# Design review: a minibinder against a cyanobacterial single-stranded DNA-binding protein

The binder covered a stretch of β-strands and adjoining loops on a single-stranded DNA-binding protein from Cyanobacteriota, a surface that mixed aromatic side chains, charges of both signs and accessible backbone groups. The 76-residue minibinder laid its third helix across this surface, flanked by its first strand and fourth helix.

Target sequence: MGLNVVHLVGRVGGDPEVRYFESGSVKCRLTLAVNRPSKDDQPDWFNLEIWGKTAQVAADYVRKGTLLGIKGSLKFDRWQDRNTGVDRSSPIILVERMDILSSKRDTDPNAVPAGYVPEI

Starting binder sequence: EYIIRNDGSKVTFDERMEEVREFLRRRGMTAQQMADAVESGKAPLDDAMEFRNSLWNARFLNPELSEEDIIRELDQ

The two are predicted to dock like this:
């Protein structure tokens, strides 16, 4: 049983971009801004990696500003700095499940904000 | 190889890099300066969102390049 689980809710940083591989695999990468407890702080930024059917769903329905809930695992991208030789790492969230939490109003730049609560 | 955007257009790594350079040029900043501003929380939120997203997606076609590698290449 794995003990590597991350749950995040946040706003998507940019419109999705998709890469199709010769193997038939589909990959989508997104950034996710997760608010800190303090209203004055900038959000925490997370790098999301999404594969397969979920990646295609993200490409079809997720846009900049979409409120997204994800369940995934934490993995580390690792490299050596080409100039200094120092080992570096960066966290990546490998998305396993994705829930689109925004209403159409939240993602429509012409929609009237404020006070609207999604019916469900 | 390429990335497909929402409008169906294809984007190569070199085209992505040039887009990021233009983003930075319009703001009068180097990639390193923008990265530092984002890390310290001094960058405007919309700029931080666009820059972070652009770096993450620039590695899409060259996954062996780190964010630091991308920043250096942008400033070359």
């Amino acid at each position: 049983m794995g003990l590597n689980v991350v749950h995040l809710v946040g706003r998507v940083g940019g419109d999705p971009e998709v890469r199709y591989f010769e193997s038939g695999s589909v990959k989508c990468r997104l950034t996710l801004a997760v608010n800190r407890p303090s209203k004055d702080d900038q959000p925490d930024w997370f790098n999301l990696e999404i594969w397969g059917k979920t990646a295609q769903v993200a490409a079809d329905y997720v846009r900049k500003g979409t409120l997204l809930g994800i369940k995934g695992s934490l993995k580390f991208d690792r490299w050596q700095d080409r100039n200094t030789g120092v080992d570096r790492s960066s966290p990546i969230i490998l998305v396993e499940r994705m829930d689109i939490l925004s209403s159409k109003r939240d993602t429509d730049p012409n929609a009237v904000p404020a006070g609207y609560v999604p019916e469900i | 190889e390429y990335i497909i955007r929402n409008d169906g257009s294809k984007v190569t790594f070199d085209e992505r890099m040039e887009e990021v350079r233009e983003f930075l040029r319009r703001r009068g900043m180097t990639a390193q300066q923008m990265a530092d501003a984002v890390e310290s929380g001094k960058a405007p939120l919309d700029d931080a969102m666009e820059f972070r997203n652009s770096l993450w997606n620039a590695r899409f076609l060259n996954p062996e390049l780190s964010e630091e590698d991308i920043i250096r290449e942008l400033d070359q």

Nothing was measured in the laboratory: every structure and every effect was computed. Each mutant was made from and compared with the parent sequence, meaning the best design up to that point.

## 1. M49Y

M49Y replaced a methionine in binder helix 3 that lay against target Gly13, Trp45 and Lys64. The mutant was predicted to be a weaker binder than the parent sequence and was dropped. It could not be placed reliably on the target; perhaps the rigid ring fitted poorly where a flexible chain had sat.

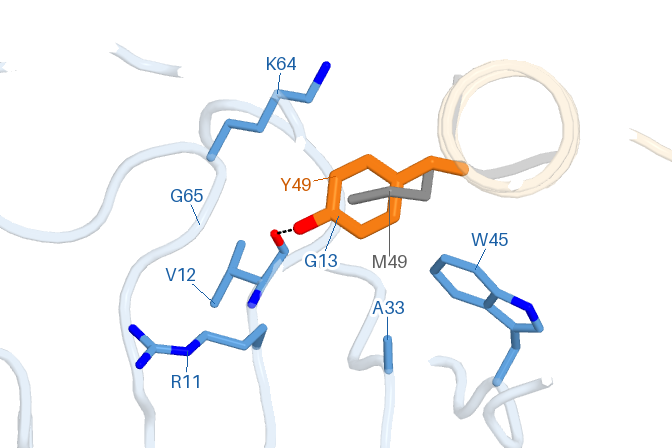
M49Y near target Gly13, Trp45 and Lys64, with the old side chain in gray, the new one in orange and target residues in blue. Each close-up shows one of several predicted models, with close polar atoms joined by dashes; the text goes by what most predictions agree on, which may be fewer bonds.

## 2. R59K

R59K altered the helix 3 arginine that formed a salt bridge with target Asp77. The computed effect was unfavorable for binding, and Arg59 stayed. The binding geometry was uncertain, but because lysine kept the charge, arginine's reach or its broad guanidinium group probably mattered.

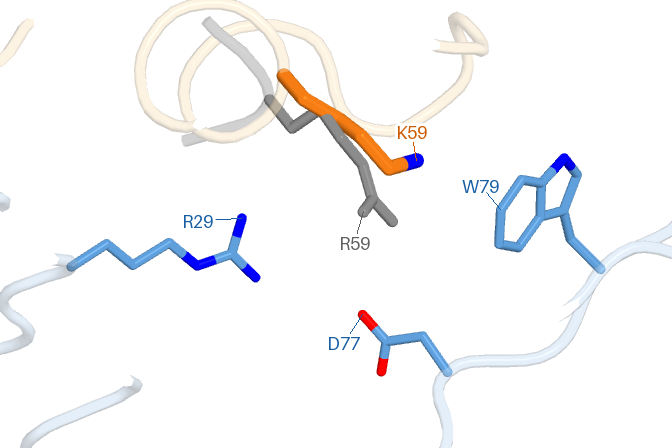
R59K beside target Arg29, Asp77 and Trp79.

## 3. E1D+R72K

E1D+R72K shortened binder Glu1, at the N-terminus, and Arg72, in helix 4, which paired with target Arg19 and Asp81 respectively. The complex was predicted to be looser, and neither substitution was kept. No dependable structure emerged. Either salt bridge may have suffered from the shorter reach.

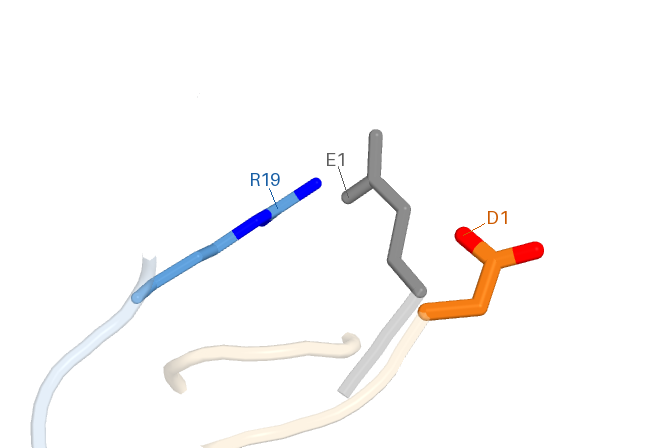
E1D beside target Arg19.

## 4. E68K+R72K

E68K+R72K changed binder helix 4, where Glu68 paired with target Arg88 while lying near the like-charged Asp81, the partner of binder Arg72. The mutant was expected to fall short of the parent sequence and was set aside. Its contacts were unresolved. Lys68 might have repelled Arg88, although R72K, shared with the previous mutant, could also have been responsible.

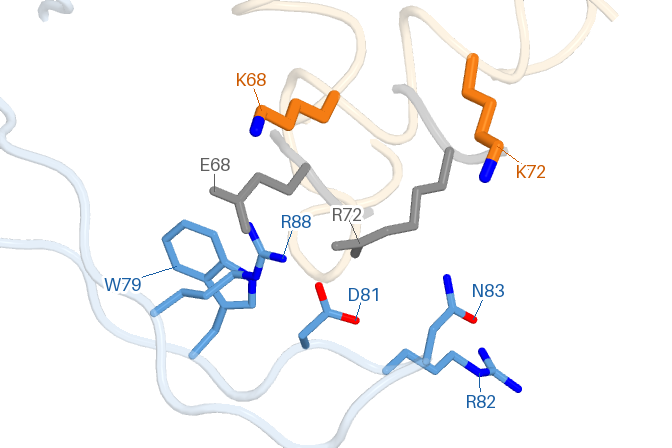
E68K+R72K near target Trp79, Asp81 and Arg88.

## 5. R52L+N57D

In binder helix 3, R52L+N57D replaced an arginine resting on target Trp45 and an asparagine touching target Glu17. The modelled interaction was weaker, so the parent sequence stood. The mutant had no trustworthy placement. An acid beside Glu17 and the loss of arginine from the indole ring were both plausible costs.

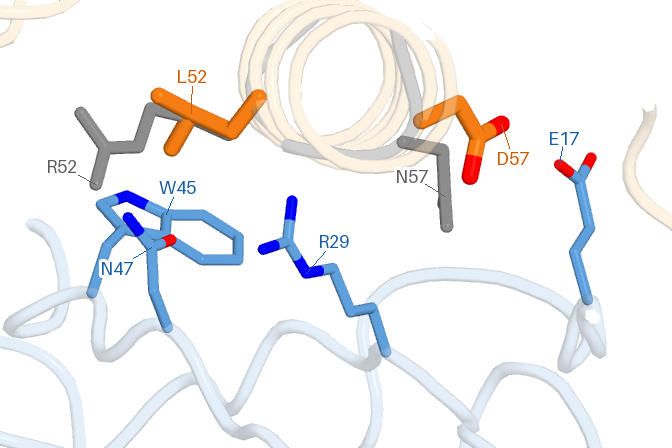
R52L+N57D laid onto the earlier design's pose, near target Glu17, Arg29 and Trp45.

## 6. I4V+N53H

I4V+N53H combined changes in binder strand 1 and helix 3. Ile4 hydrogen-bonded backbone to backbone with target Val18 and touched Tyr20, while Asn53 lay over target Gly13 and Gly14 and hydrogen-bonded to Thr31. The mutant was predicted to be a stronger binder and became the parent sequence.

Val4 reproduced the isoleucine's contacts. His53 kept those of the asparagine, reached target Leu30 and added a hydrogen bond to the Asp15 backbone. A larger polar ring may have suited the open space over the glycines, though neither substitution was tested alone.

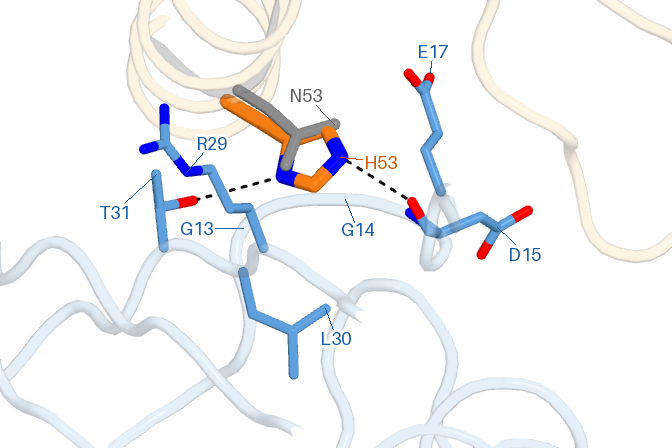
N53H among target Gly13, Gly14, Asp15, Leu30 and Thr31.

## 7. E1Q+A48K

E1Q+A48K neutralized binder Glu1, the partner of target Arg19, and put lysine in place of the helix 3 alanine against target Trp45. The predicted effect was strongly unfavorable, and the pair was discarded. With no reliable arrangement to inspect, a lost salt bridge and crowding at Trp45 both remained possible causes.

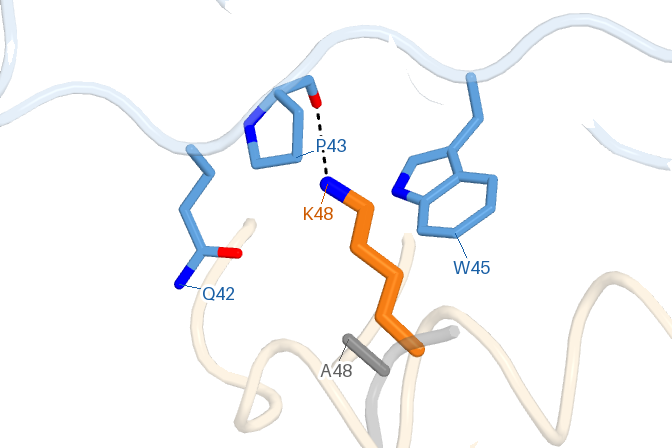
A48K near target Gln42, Pro43 and Trp45.

## 8. F60L

F60L replaced the helix 3 phenylalanine that sat among target Arg19, Lys27 and Arg29. The complex was predicted to be much tighter, and Leu60 was carried forward.

Leucine kept those neighbors and added contact with target Val18 and a backbone hydrogen bond to Arg19, both of which Phe60 had made in the starting design. Binder Ala43 and Arg59 gained backbone hydrogen bonds to target Gln42 and Arg29, and binder Asp69 regained a salt bridge with Arg82. Meanwhile, binder Ala48 drew away from Trp45, and His53 from Gly13. The smaller side chain probably let the helix settle better among the long stems of the basic residues.

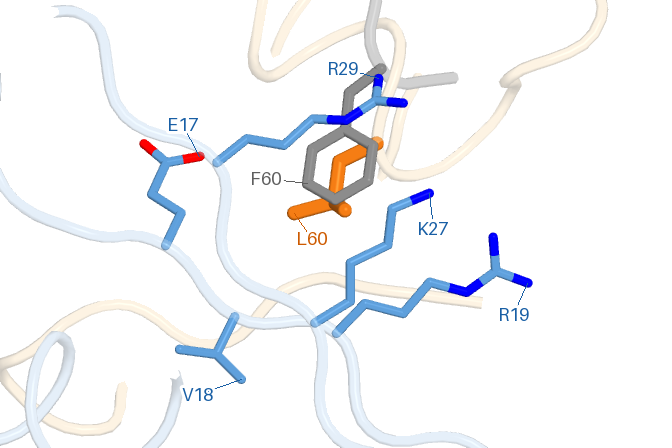
F60L among target Val18, Arg19, Lys27 and Arg29.

## 9. N6W+D69K

N6W+D69K enlarged a binder loop residue touching target Arg63 and reversed the helix 4 charge paired with target Arg82. The mutant was expected to fall far short of the parent sequence and was not kept.

Trp6 touched target Asp15, Pro16 and Arg63, hydrogen-bonding to Asp15 and the Pro16 backbone. Lys69 found no lasting partner, and binder Arg72 lost its hold on Asp81 and Asn83. Repulsion from Arg82 may have loosened helix 4, but a cost from the tryptophan could not be excluded.

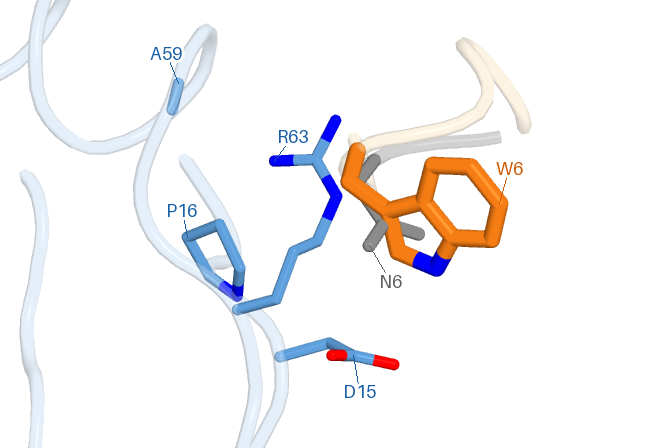
N6W near target Asp15, Pro16 and Arg63.

## 10. E1W

E1W exchanged the binder's terminal glutamate, salt-bridged to target Arg19, for an aromatic residue. The modelled interaction was far weaker, and Glu1 stayed. Trp1 leaned on Arg19, while binder Asn57 lost contact with target Glu17 and His53 recovered contact with Gly13. Packing apparently could not replace charge pairing, a reading consistent with the earlier mutants that shortened or neutralized Glu1.

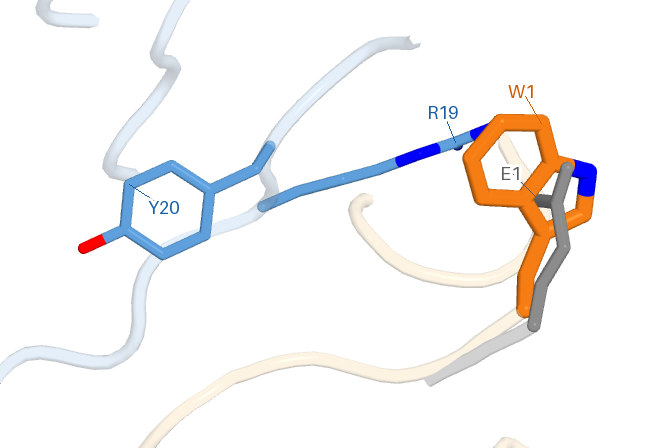
E1W beside target Arg19 and Tyr20.

## 11. N6Q+A48T

N6Q+A48T lengthened the binder loop residue against target Arg63 and enlarged Ala48, which by then had no persistent target contact. The mutant was predicted to be a stronger binder and became the parent sequence.

Gln6 lay against target Pro16 and Arg63, hydrogen-bonding to Arg63 and the backbones of Ala59 and Val62. Thr48 restored contact with target Trp45. Binder Glu68 packed against Arg88, and His53 gained contact with Glu17 while losing its bond to Asp15. Either the longer amide or the modest added bulk at Trp45 could have supplied the benefit.

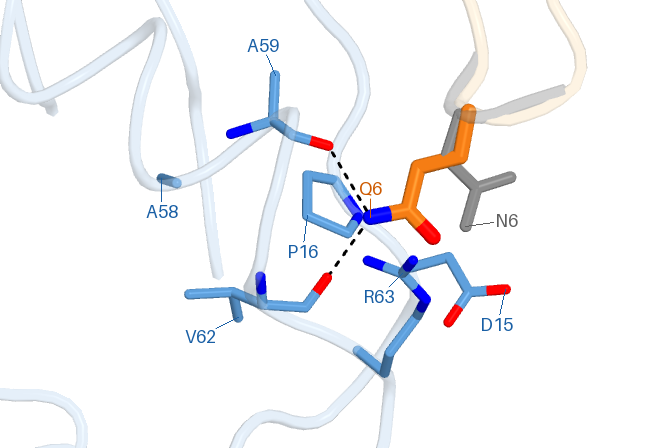
N6Q among target Pro16, Ala59, Val62 and Arg63.

## 12. R52M

R52M removed the charge from the helix 3 residue lying on target Trp45. The computed effect was strongly unfavorable, so Arg52 was retained. Methionine still touched Trp45, but neighboring binder His53 lost its hydrogen bond and packing with target Glu17. Arginine may have provided a cation–π attraction to the indole, which neither methionine nor the earlier leucine could offer.

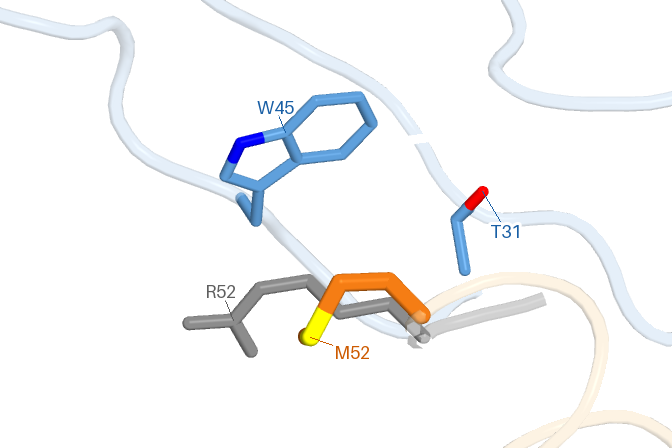
R52M beside target Thr31 and Trp45.

## 13. Q6M+G41A

Q6M+G41A altered two binder loops: Gln6 hydrogen-bonded to target Ala59, Val62 and Arg63, and the Gly41 backbone to target Gln42. The complex was predicted to be much looser, and the mutant was dropped. Its position on the target was poorly defined. Methionine lacked the amide and alanine may have restricted the loop's backbone, but their effects could not be separated.

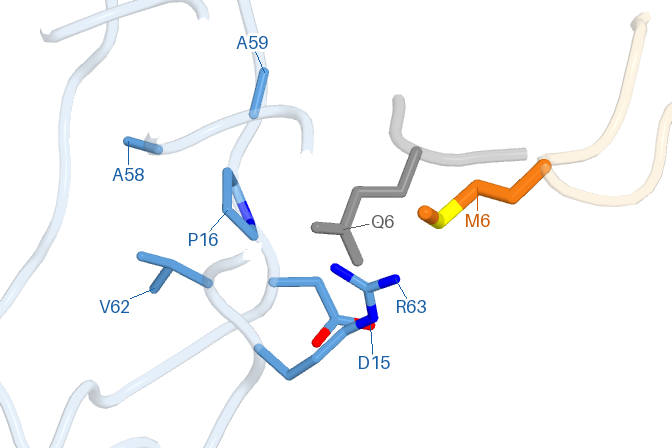
Q6M laid onto the earlier design's pose, near target Pro16, Ala59, Val62 and Arg63.

## 14. Q6V

Q6V alone removed the same hydrogen-bonding amide from beside target Pro16 and Arg63. The mutant was expected to roughly equal the parent sequence, which remained in place. Val6 touched target Asp15, Pro16 and Arg63 without hydrogen bonds, and binder Glu68 lost its packing against Arg88. Glutamine's bonds thus seemed replaceable, hinting that A48T mattered in mutant 11 and G41A in mutant 13.

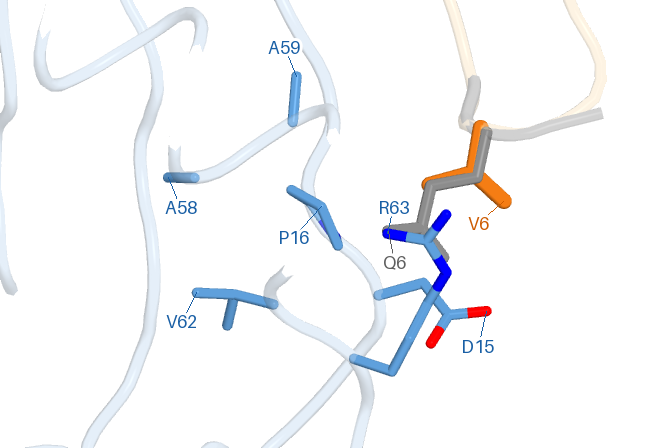
Q6V near target Asp15, Pro16 and Arg63.

## 15. V4I+L45F

V4I+L45F restored isoleucine beside target Val18 and Tyr20 and enlarged the helix 3 leucine that touched target Gly115. The modelled interaction was weaker, and neither substitution was kept. Ile4 made the same contacts as valine, Phe45 lay against target Pro43 and Trp45 instead of Gly115, and binder His53 lost its hold on Glu17. The ring may have shifted the helix, although V4I could have contributed.

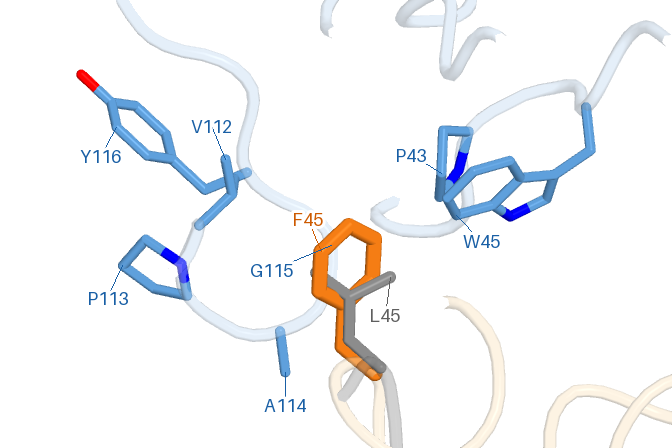
L45F near target Pro43, Trp45 and Gly115.

## 16. R16K+L45V

R16K+L45V shortened the helix 1 arginine paired with target Glu17 and the leucine against target Gly115. The mutant was predicted to be a weaker binder and was set aside. Lys16 preserved the salt bridge, whereas Val45 only grazed target Gln42. Binder His53 traded its Glu17 contacts for a bond to the Asp15 backbone. Valine may have been too short, but its effect was not isolated.

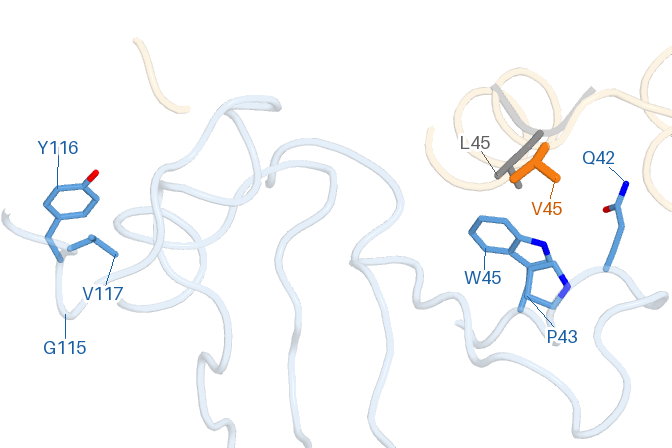
L45V near target Gln42, Pro43, Trp45 and Gly115.

## The best design and what the target favored

Mutant 11 was the best design. It carried I4V+N6Q+A48T+N53H+F60L and was predicted to bind far better than the starting sequence, with a confidently modelled interface.

Final binder sequence: EYIVRQDGSKVTFDERMEEVREFLRRRGMTAQQMADAVESGKAPLDDTMEFRHSLWNARLLNPELSEEDIIRELDQ

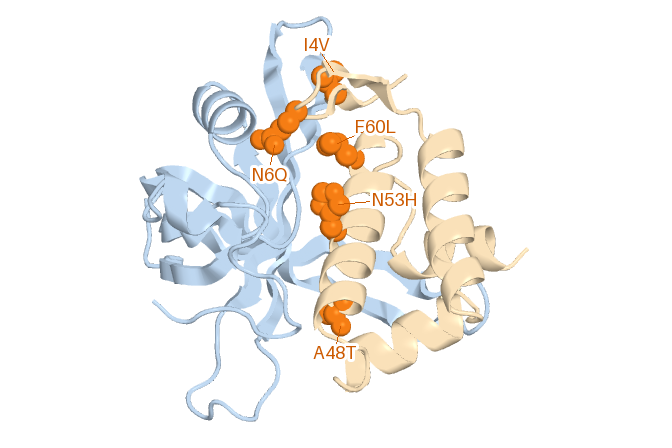
The final complex, with the target in pale blue, the binder in pale orange and side chains that differ from the start as orange spheres.

Binder helix 3 carried the center of the interface. Trp56, never varied, lay among target Arg29, Leu30, Thr31, Asn47, Leu48 and Ile92. Around it, the predictions most clearly favored leucine over phenylalanine at 60, flexible methionine at 49, and arginines at 52 and 59, facing target Trp45 and Asp77. Paired substitutions gave less direct support to histidine at 53, a small residue such as threonine at 48, and leucine at 45.

On the flanks, the predictions favored binder Glu1 opposite target Arg19. The best design also kept Val4 backbone-paired with target Val18, Arg5 and Arg16 against target Glu17, and Glu68 and Arg72 against target Arg88 and Asp81. Position 6 accepted either glutamine or valine. The predictions argued against aromatic replacements at 1 and 49 and uncharged ones at 52, and more tentatively against reversing helix 4 charges or replacing Gly41. Even trading arginine for lysine was unfavorable at 59, so charged positions appeared to need a suitable shape as well as the matching sign.